# Nanobody variants against UPF0102 protein B5G00_05565

The target is UPF0102 protein B5G00_05565 from Eubacteriales.

Target sequence: MTGGRKGPDSSKKIGSRYEQAAADFLQDRGYKILERNFRCPAGEIDIIAREGEYLCFLEVKFRSEKDRGTPQEAVNGRKQRRISRAALYYMMKNGLSDTTPCRFDVVGILPEKTTLIKNAFSFKR

Starting nanobody, numbered sequentially: QLQLVESGGGLVQAGGSMRLSCAASRNIADYVVGWHRQAPGKQRELVAKIYLEATRYADSVKGRFTISRDNTKNTVYLQMNSLKVEDTAVYYCAARDNLRARLYWGQGTQVTVSS

The predicted pose of the binder on its target:
Amino acid sequence: MTGGRKGPDSSKKIGSRYEQAAADFLQDRGYKILERNFRCPAGEIDIIAREGEYLCFLEVKFRSEKDRGTPQEAVNGRKQRRISRAALYYMMKNGLSDTTPCRFDVVGILPEKTTLIKNAFSFKR
Amino acid sequence: QLQLVESGGGLVQAGGSMRLSCAASRNIADYVVGWHRQAPGKQRELVAKIYLEATRYADSVKGRFTISRDNTKNTVYLQMNSLKVEDTAVYYCAARDNLRARLYWGQGTQVTVSS
Repeated sequence: MTGGRKGPDSSKKIGSRYEQAAADFLQDRGYKILERNFRCPAGEIDIIAREGEYLCFLEVKFRSEKDRGTPQEAVNGRKQRRISRAALYYMMKNGLSDTTPCRFDVVGILPEKTTLIKNAFSFKR
Repeated sequence: QLQLVESGGGLVQAGGSMRLSCAASRNIADYVVGWHRQAPGKQRELVAKIYLEATRYADSVKGRFTISRDNTKNTVYLQMNSLKVEDTAVYYCAARDNLRARLYWGQGTQVTVSS
């Protein structure tokens, strides 16, 4: 038994690498990471963090060089709804008030570039 | 439009129990639904709210009140146990499908707790 050593979770190898890159980028920009890979019956949120007074719900979008050269920071309406519902669930579970300042941000990752869009969308129904 | 109808209020002795119902005119499974109350001369305050299976309670009612829902009946319940005179108020059901949208309100039901 390899006591004090933790085995890797092979089911998360690719997503974990990109999510760690996003987390590192955000921490360098003053975000305090609260939670990663939040899952609930309403949906999923890649990263939950604080930036200043804001509670931020972040989607990490991975792009390849084969993307048609467009920055793909936008999140489609269906995904916005799922993230919004998961954010609401998170706030309810954690006792946060309806007036909590919050924001939805998007982090785009390319092999050699990371972009951030603050306030990329509003709460969706 | 969404209509909410509260029922189940009335007079109860301190220490007793009562269940309020909030019947919605349409499907509210994706709504945040809450109970608020307003005692005479006081501002309306949140008592409990529910979204899916997540619930929250005001500190003054924790351990005594339970919010629940039956989506097959479009109904949300407030089970009130160990009632106190301080719980006397008009109780209102409120719902919305988005934290930034306005609340839909019921007409209210009176709960009176006598000592």

All structures and outcomes reported here are computed predictions, and none has been measured experimentally.

## 1. Y51S

The Y51S mutant should bind the target far less avidly than the starting design. Y51, in the nanobody's CDR2, rests against the helical target residues L88, Y89 and M92. Serine is small and polar, and probably cannot cover this hydrophobic surface. The variant has no reliably modelled binding mode, so its contacts are unknown. The starting design remains the current lead.

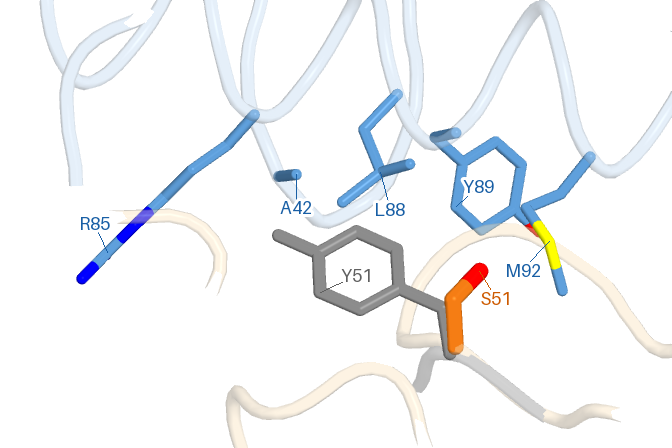
Y51S laid onto the starting design's pose, with the old side chain in gray, the new one in orange and target A42, R85, L88, Y89 and M92 in blue. Throughout, dashed lines are the polar contacts of just the one model drawn; the text follows the consensus of the predictions, so the two can differ.

## 2. L52Y

L52Y seems to help predicted binding, and this variant becomes the current lead. Leucine at this CDR2 position touches target A42 and Y89, and tyrosine keeps both while reaching P41 in a target loop. Nearby, binder Y51 gains contact with target A42 and a hydrogen bond to the backbone of target R85, against which binder D30 now also packs. The larger ring may span loop and helix more fully and help seat its neighbors.

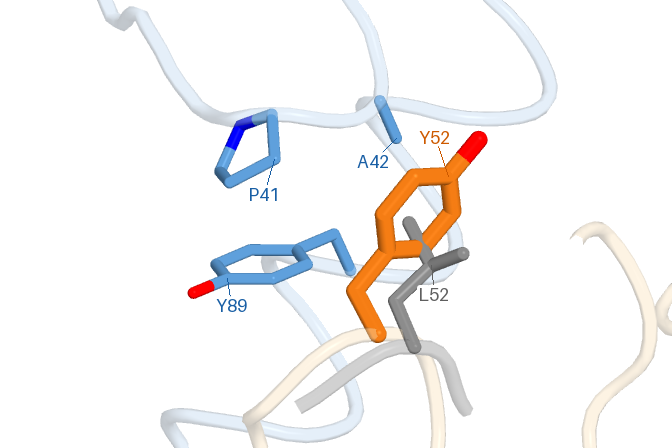
L52Y with target P41, A42 and Y89.

## 3. Y52W

Applied to the current lead, Y52W is predicted to be about neutral for binding. Tryptophan covers the same target residues as tyrosine: P41, A42 and Y89. Two hydrogen bonds to the target backbone disappear, from binder Y51 to R85 and from binder N98 to K124. The site appears to accept either aromatic ring, with no net gain from the larger one. Y52 stays.

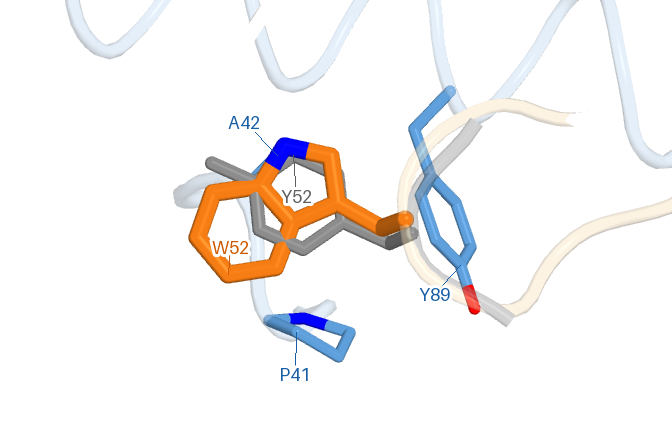
Y52W with target P41, A42 and Y89.

## 4. Y51F+Y52R+E53D

For Y51F+Y52R+E53D, computed binding is weakened relative to the current lead. Binder F51 still lies against target L88, Y89 and M92 but has no hydroxyl to bond with the R85 backbone. Binder R52 loses target P41 and brings a positive charge close to target R85, while D53 preserves the glutamate's contacts with target Y89. Binder N98 also loses its packing with target F123 and its bond to K124. The missing hydroxyl and charge repulsion are plausible causes, but this variant cannot separate them and is not kept.

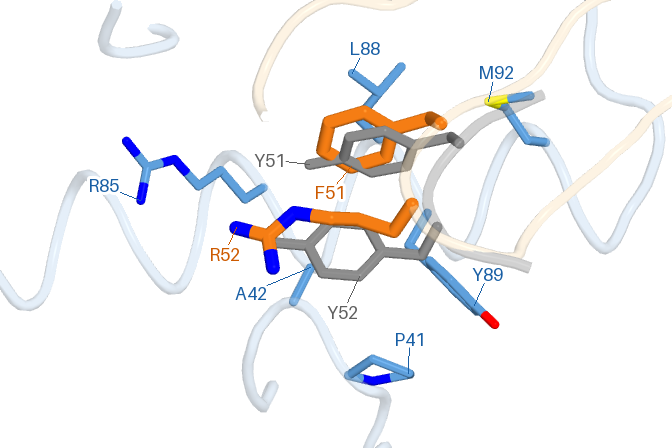
Y51F and Y52R with target P41, A42, R85, L88, Y89 and M92.

## 5. R56D

The expected effect of R56D is to reduce binding relative to the current lead. R56, in CDR2, lies along target M92 and G95, whereas aspartate makes no persistent contact. Binder A54 also loses touch with target K93. The short, charged side chain probably cannot replace the packing supplied by arginine's long aliphatic stem. R56 is retained.

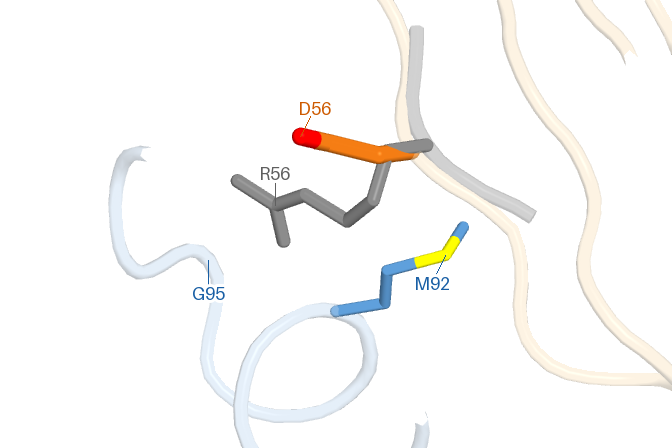
R56D with target M92 and G95.

## 6. Y51W+D97E+N98K

The Y51W+D97E+N98K mutant should bind far less avidly than the current lead. In the lead, Y51 sits on the target helix, while in CDR3, D97 pairs with target R125 and N98 hydrogen-bonds to the backbone of target F123 and K124. The variant cannot be placed on the target with confidence. Tryptophan may be too bulky at 51, but either CDR3 mutation could contribute. None is carried forward.

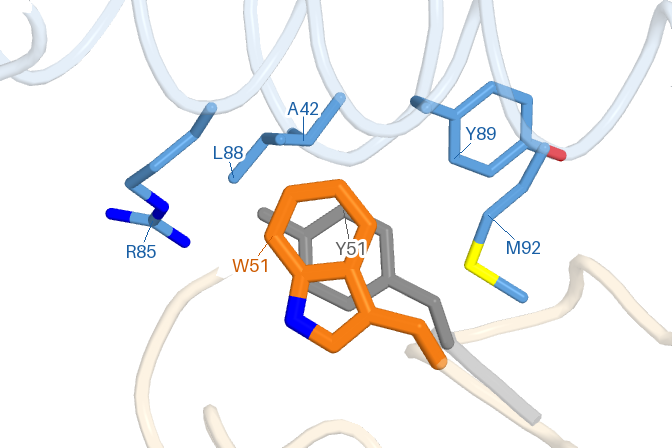
Y51W with target A42, R85, L88, Y89 and M92.

## 7. R56V

R56V seems to matter little for predicted binding. Valine keeps the contact with target M92 and gives up G95. Binder N98 loses its bond to target K124, and binder R100 its contact with target F123. Taken with R56D, this suggests that touching M92 matters more here than carrying a positive charge. The current lead is unchanged.

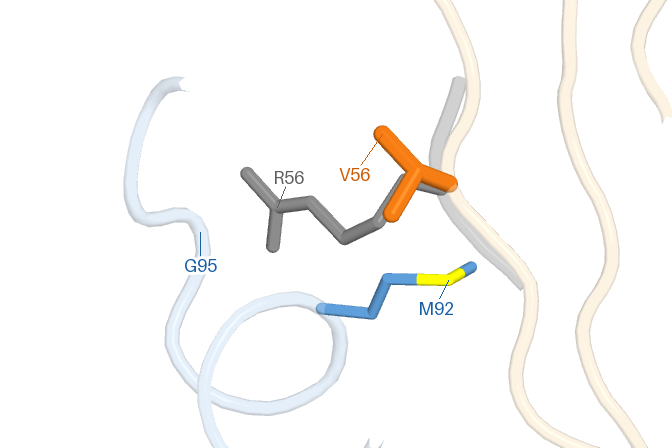
R56V with target M92 and G95.

## 8. Y51I

Applied to the current lead, Y51I is predicted to disfavor binding. Isoleucine holds target Y89 and M92 but loses A42, L88 and the hydrogen bond to the R85 backbone. Binder V32 also parts from target L88, and binder N98 from target K124. Hydrophobicity alone seems insufficient without tyrosine's reach, and Y51 stays.

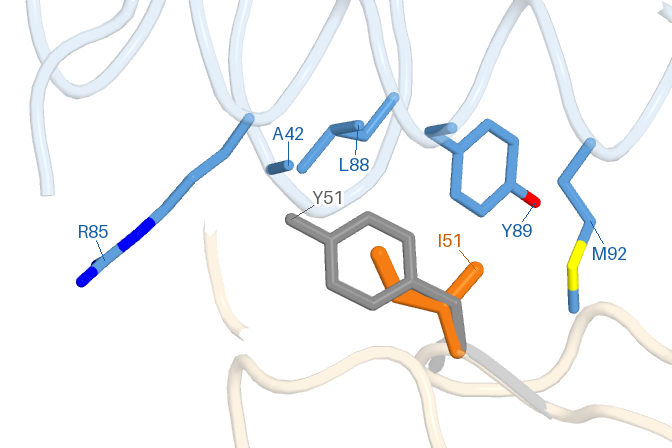
Y51I with target A42, R85, L88, Y89 and M92.

## 9. R56F

For R56F, modelled binding is weaker than that of the current lead. Where arginine lies against target M92 and G95, phenylalanine only grazes M92. Since valine is tolerated, the likely difficulty is the shape of the rigid ring rather than its nonpolar character. The mutation is dropped.

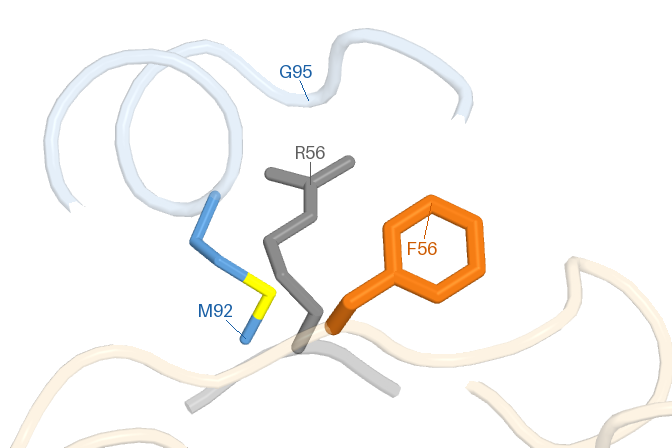
R56F with target M92 and G95.

## 10. E53D

The expected effect of E53D is to improve binding, and this variant becomes the current lead. Both acids hydrogen-bond to target Y89, but the shorter aspartate gives up glutamate's packing against it. Binder N98 also loses its bond to target K124. These contacts do not explain the gain. The result does suggest that the loss in variant 4 arises from its other mutations.

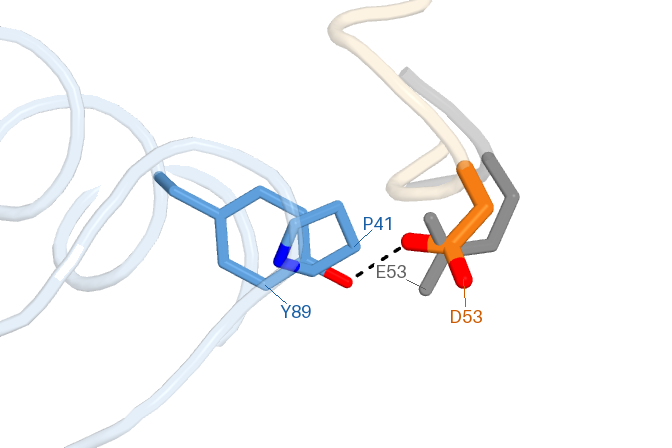
E53D with target P41 and Y89.

## 11. Y51F+D53V+R100K

The Y51F+D53V+R100K mutant should bind less avidly than the current lead. Each binder position loses a hydrogen bond: 51 to the backbone of target R85, 53 to target Y89, and 100 to the backbone of target D98. Packing largely survives, as F51 keeps all of tyrosine's neighbors, V53 rests on target Y89 and K100 on target F123, although binder V32 leaves target L88. The polar contacts therefore appear useful, but their individual shares are unresolved. The lead stands.

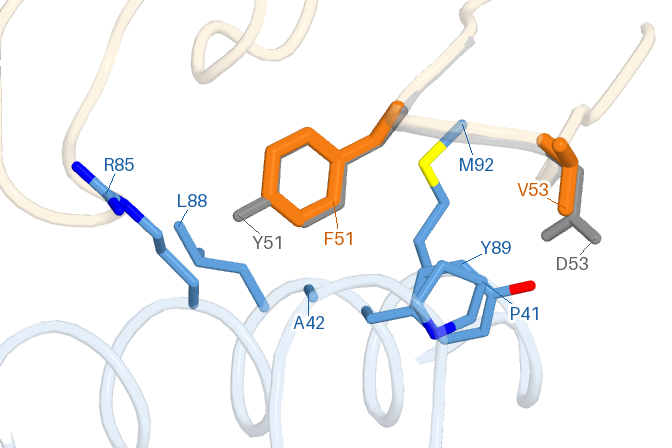
Y51F and D53V with target P41, A42, R85, L88, Y89 and M92.

## 12. Y51A

Y51A seems to hurt predicted binding severely. In the current lead, Y51 touches target A42, R85, L88, Y89 and M92 and bonds to the R85 backbone. Alanine reaches only M92, and binder R100 loses its bond to the backbone of target D98. Removing the ring probably leaves a gap in the middle of the interface. Y51 is retained.

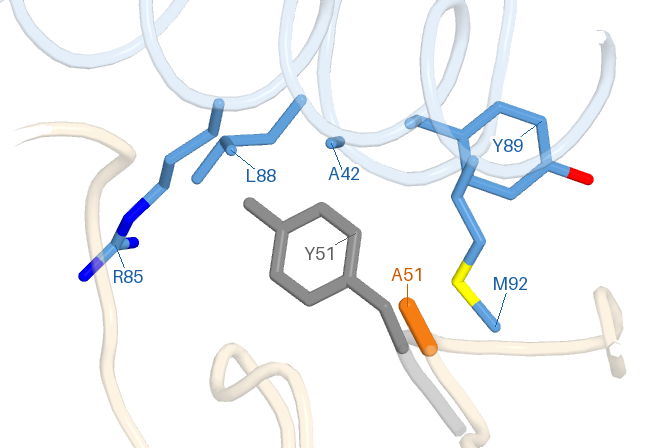
Y51A with target A42, R85, L88, Y89 and M92.

## 13. Y51V

Applied to the current lead, Y51V strongly disfavors computed binding. Like alanine, valine keeps only target M92, and the bond from binder R100 to target D98 is again lost. Valine branches close to the backbone, so its extra carbons apparently recover little of the surface that tyrosine covers. The variant is set aside.

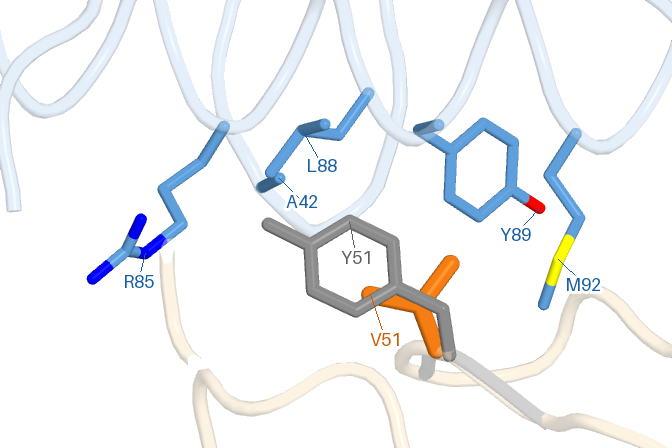
Y51V with target A42, R85, L88, Y89 and M92.

## 14. A54V+R56N+N98G

For A54V+R56N+N98G, predicted binding is improved, and all three mutations enter the current lead. Binder V54 keeps alanine's contacts with target Y89 and M92 and adds K93. Binder N56 trades packing against target M92 for a hydrogen bond to its backbone.

In CDR3, G98 loses the bond to the backbone of target F123 and only brushes that residue and L88. Packing is also lost between binder Y51 and target R85, binder L99 and target L88, and binder R100 and target F123. The CDR2 gains may outweigh these losses, but no single mutation can be credited.

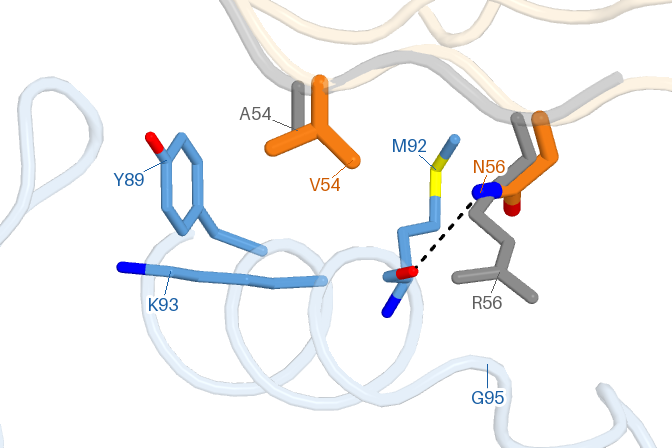
A54V and R56N with target Y89, M92, K93 and G95.

## 15. D30E

D30E is expected to do essentially nothing to binding relative to the current lead. At this CDR1 position, either acid lies against target R85 and forms a salt bridge with it. The flexible arginine presumably accommodates the extra methylene. D30 stays.

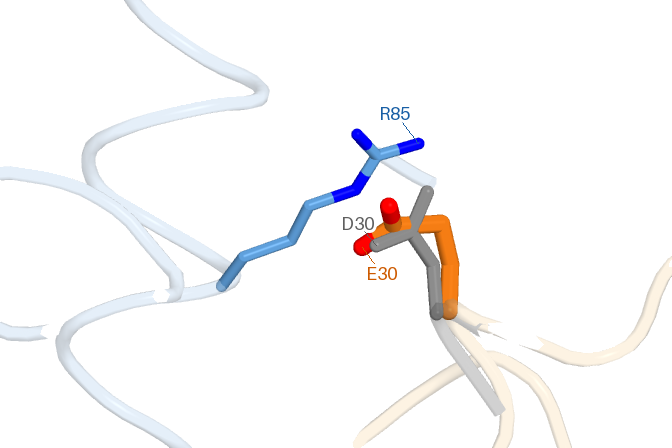
D30E with target R85.

## 16. D97N

The D97N mutant should bind the target much as the current lead does. Asparagine remains against target R125 but, being neutral, forms no salt bridge. That ion pair apparently contributes little, perhaps because water competes for it at this target loop. D97 is retained.

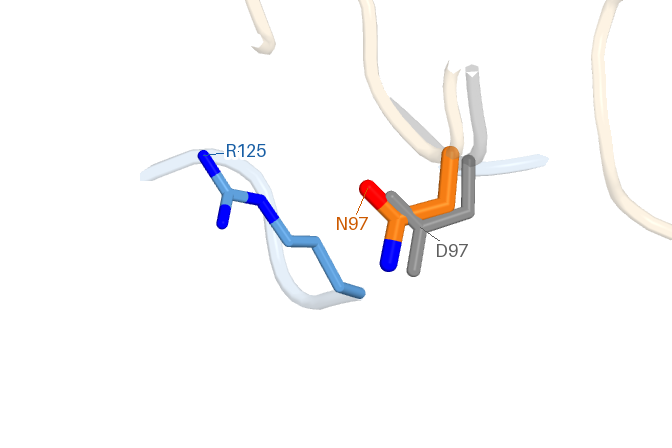
D97N with target R125.

## 17. D53T

D53T seems not to matter for predicted binding. Threonine preserves the hydrogen bond to target Y89, though not the packing that aspartate shows in the current lead. A short hydrogen-bonding side chain appears sufficient here, with or without a charge. The lead keeps D53.

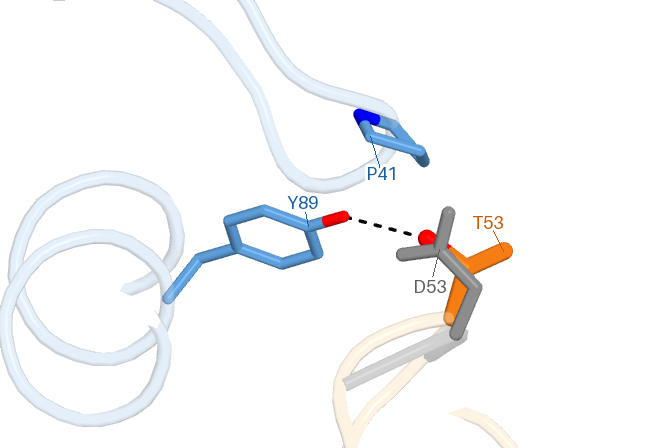
D53T with target P41 and Y89.

## 18. D30E+N56D+D97R

Applied to the current lead, D30E+N56D+D97R is computed to be roughly neutral for binding. Binder E30 maintains the salt bridge to target R85. D56 loses the bond to the backbone of target M92 and finds no stable partner, while R97 gives up the salt bridge to target R125 and scarcely meets it. The salt bridge from binder K49 to target D98 also disappears. The contacts do not explain why these losses cost so little. The variant is not adopted.

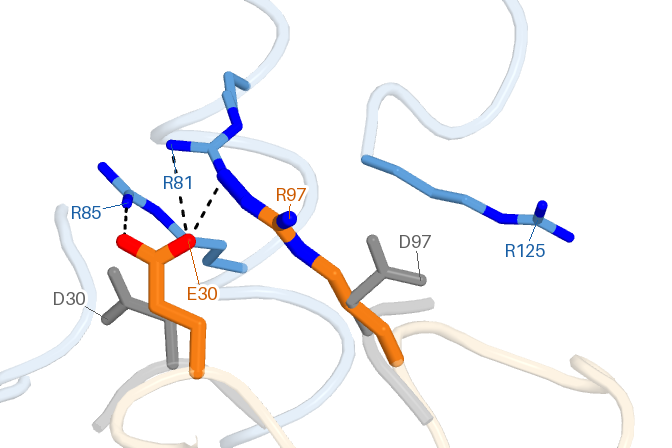
D97R and D30E with target R81, R85 and R125.

## Final design

The best design overall is variant 14, which carries L52Y+E53D+A54V+R56N+N98G. It is predicted to bind far better than the starting nanobody, and its interface is modelled with confidence.

Final sequence: QLQLVESGGGLVQAGGSMRLSCAASRNIADYVVGWHRQAPGKQRELVAKIYYDVTNYADSVKGRFTISRDNTKNTVYLQMNSLKVEDTAVYYCAARDGLRARLYWGQGTQVTVSS

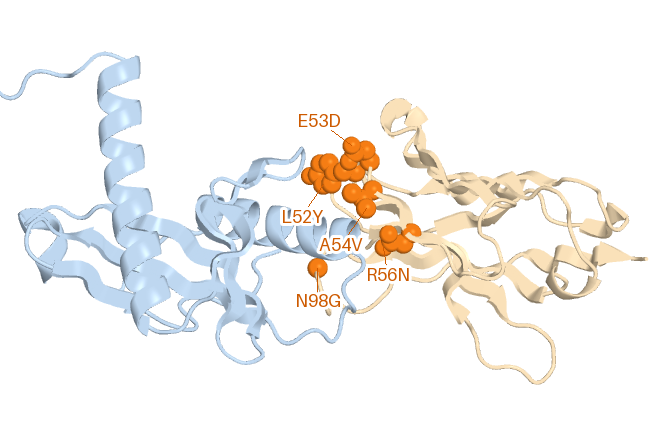
The whole final complex, with the target in pale blue, the nanobody in pale orange and the side chains that differ from the start as orange spheres.

## What the target wants from a binder

The predictions favor a CDR2 that covers the target's helical L88, Y89 and M92. Binder position 51 is the most demanding of those varied, and prefers tyrosine, which combines broad packing with a hydrogen bond to the backbone of target R85. Position 52 favors a large aromatic residue, tyrosine or tryptophan, that reaches target P41. Position 53 suits a short hydrogen-bonding partner for target Y89, such as aspartate or threonine. Binder V54 and N56 add contact with target K93 and the M92 backbone, but are supported only as a set with G98.

Around this core, either acid serves at binder position 30 opposite target R85, and the charge at 97 appears dispensable. Binder V32 and L99 supply hydrophobic contacts, and K49 and R96 pair with target D98, although none of these four is varied. Binder R100 bonds to the backbone of target D98, T99 and T100, but is never mutated alone.

Above all, the predictions disfavor small residues at binder position 51, with isoleucine a lesser loss. Phenylalanine or tryptophan at 51, arginine at 52 and valine at 53 warrant caution, though they appear only in combinations. At 56, phenylalanine and aspartate each lower predicted binding when replacing arginine, although aspartate is tolerated in one later combination. The safer choice there is a side chain that stays in contact with target M92.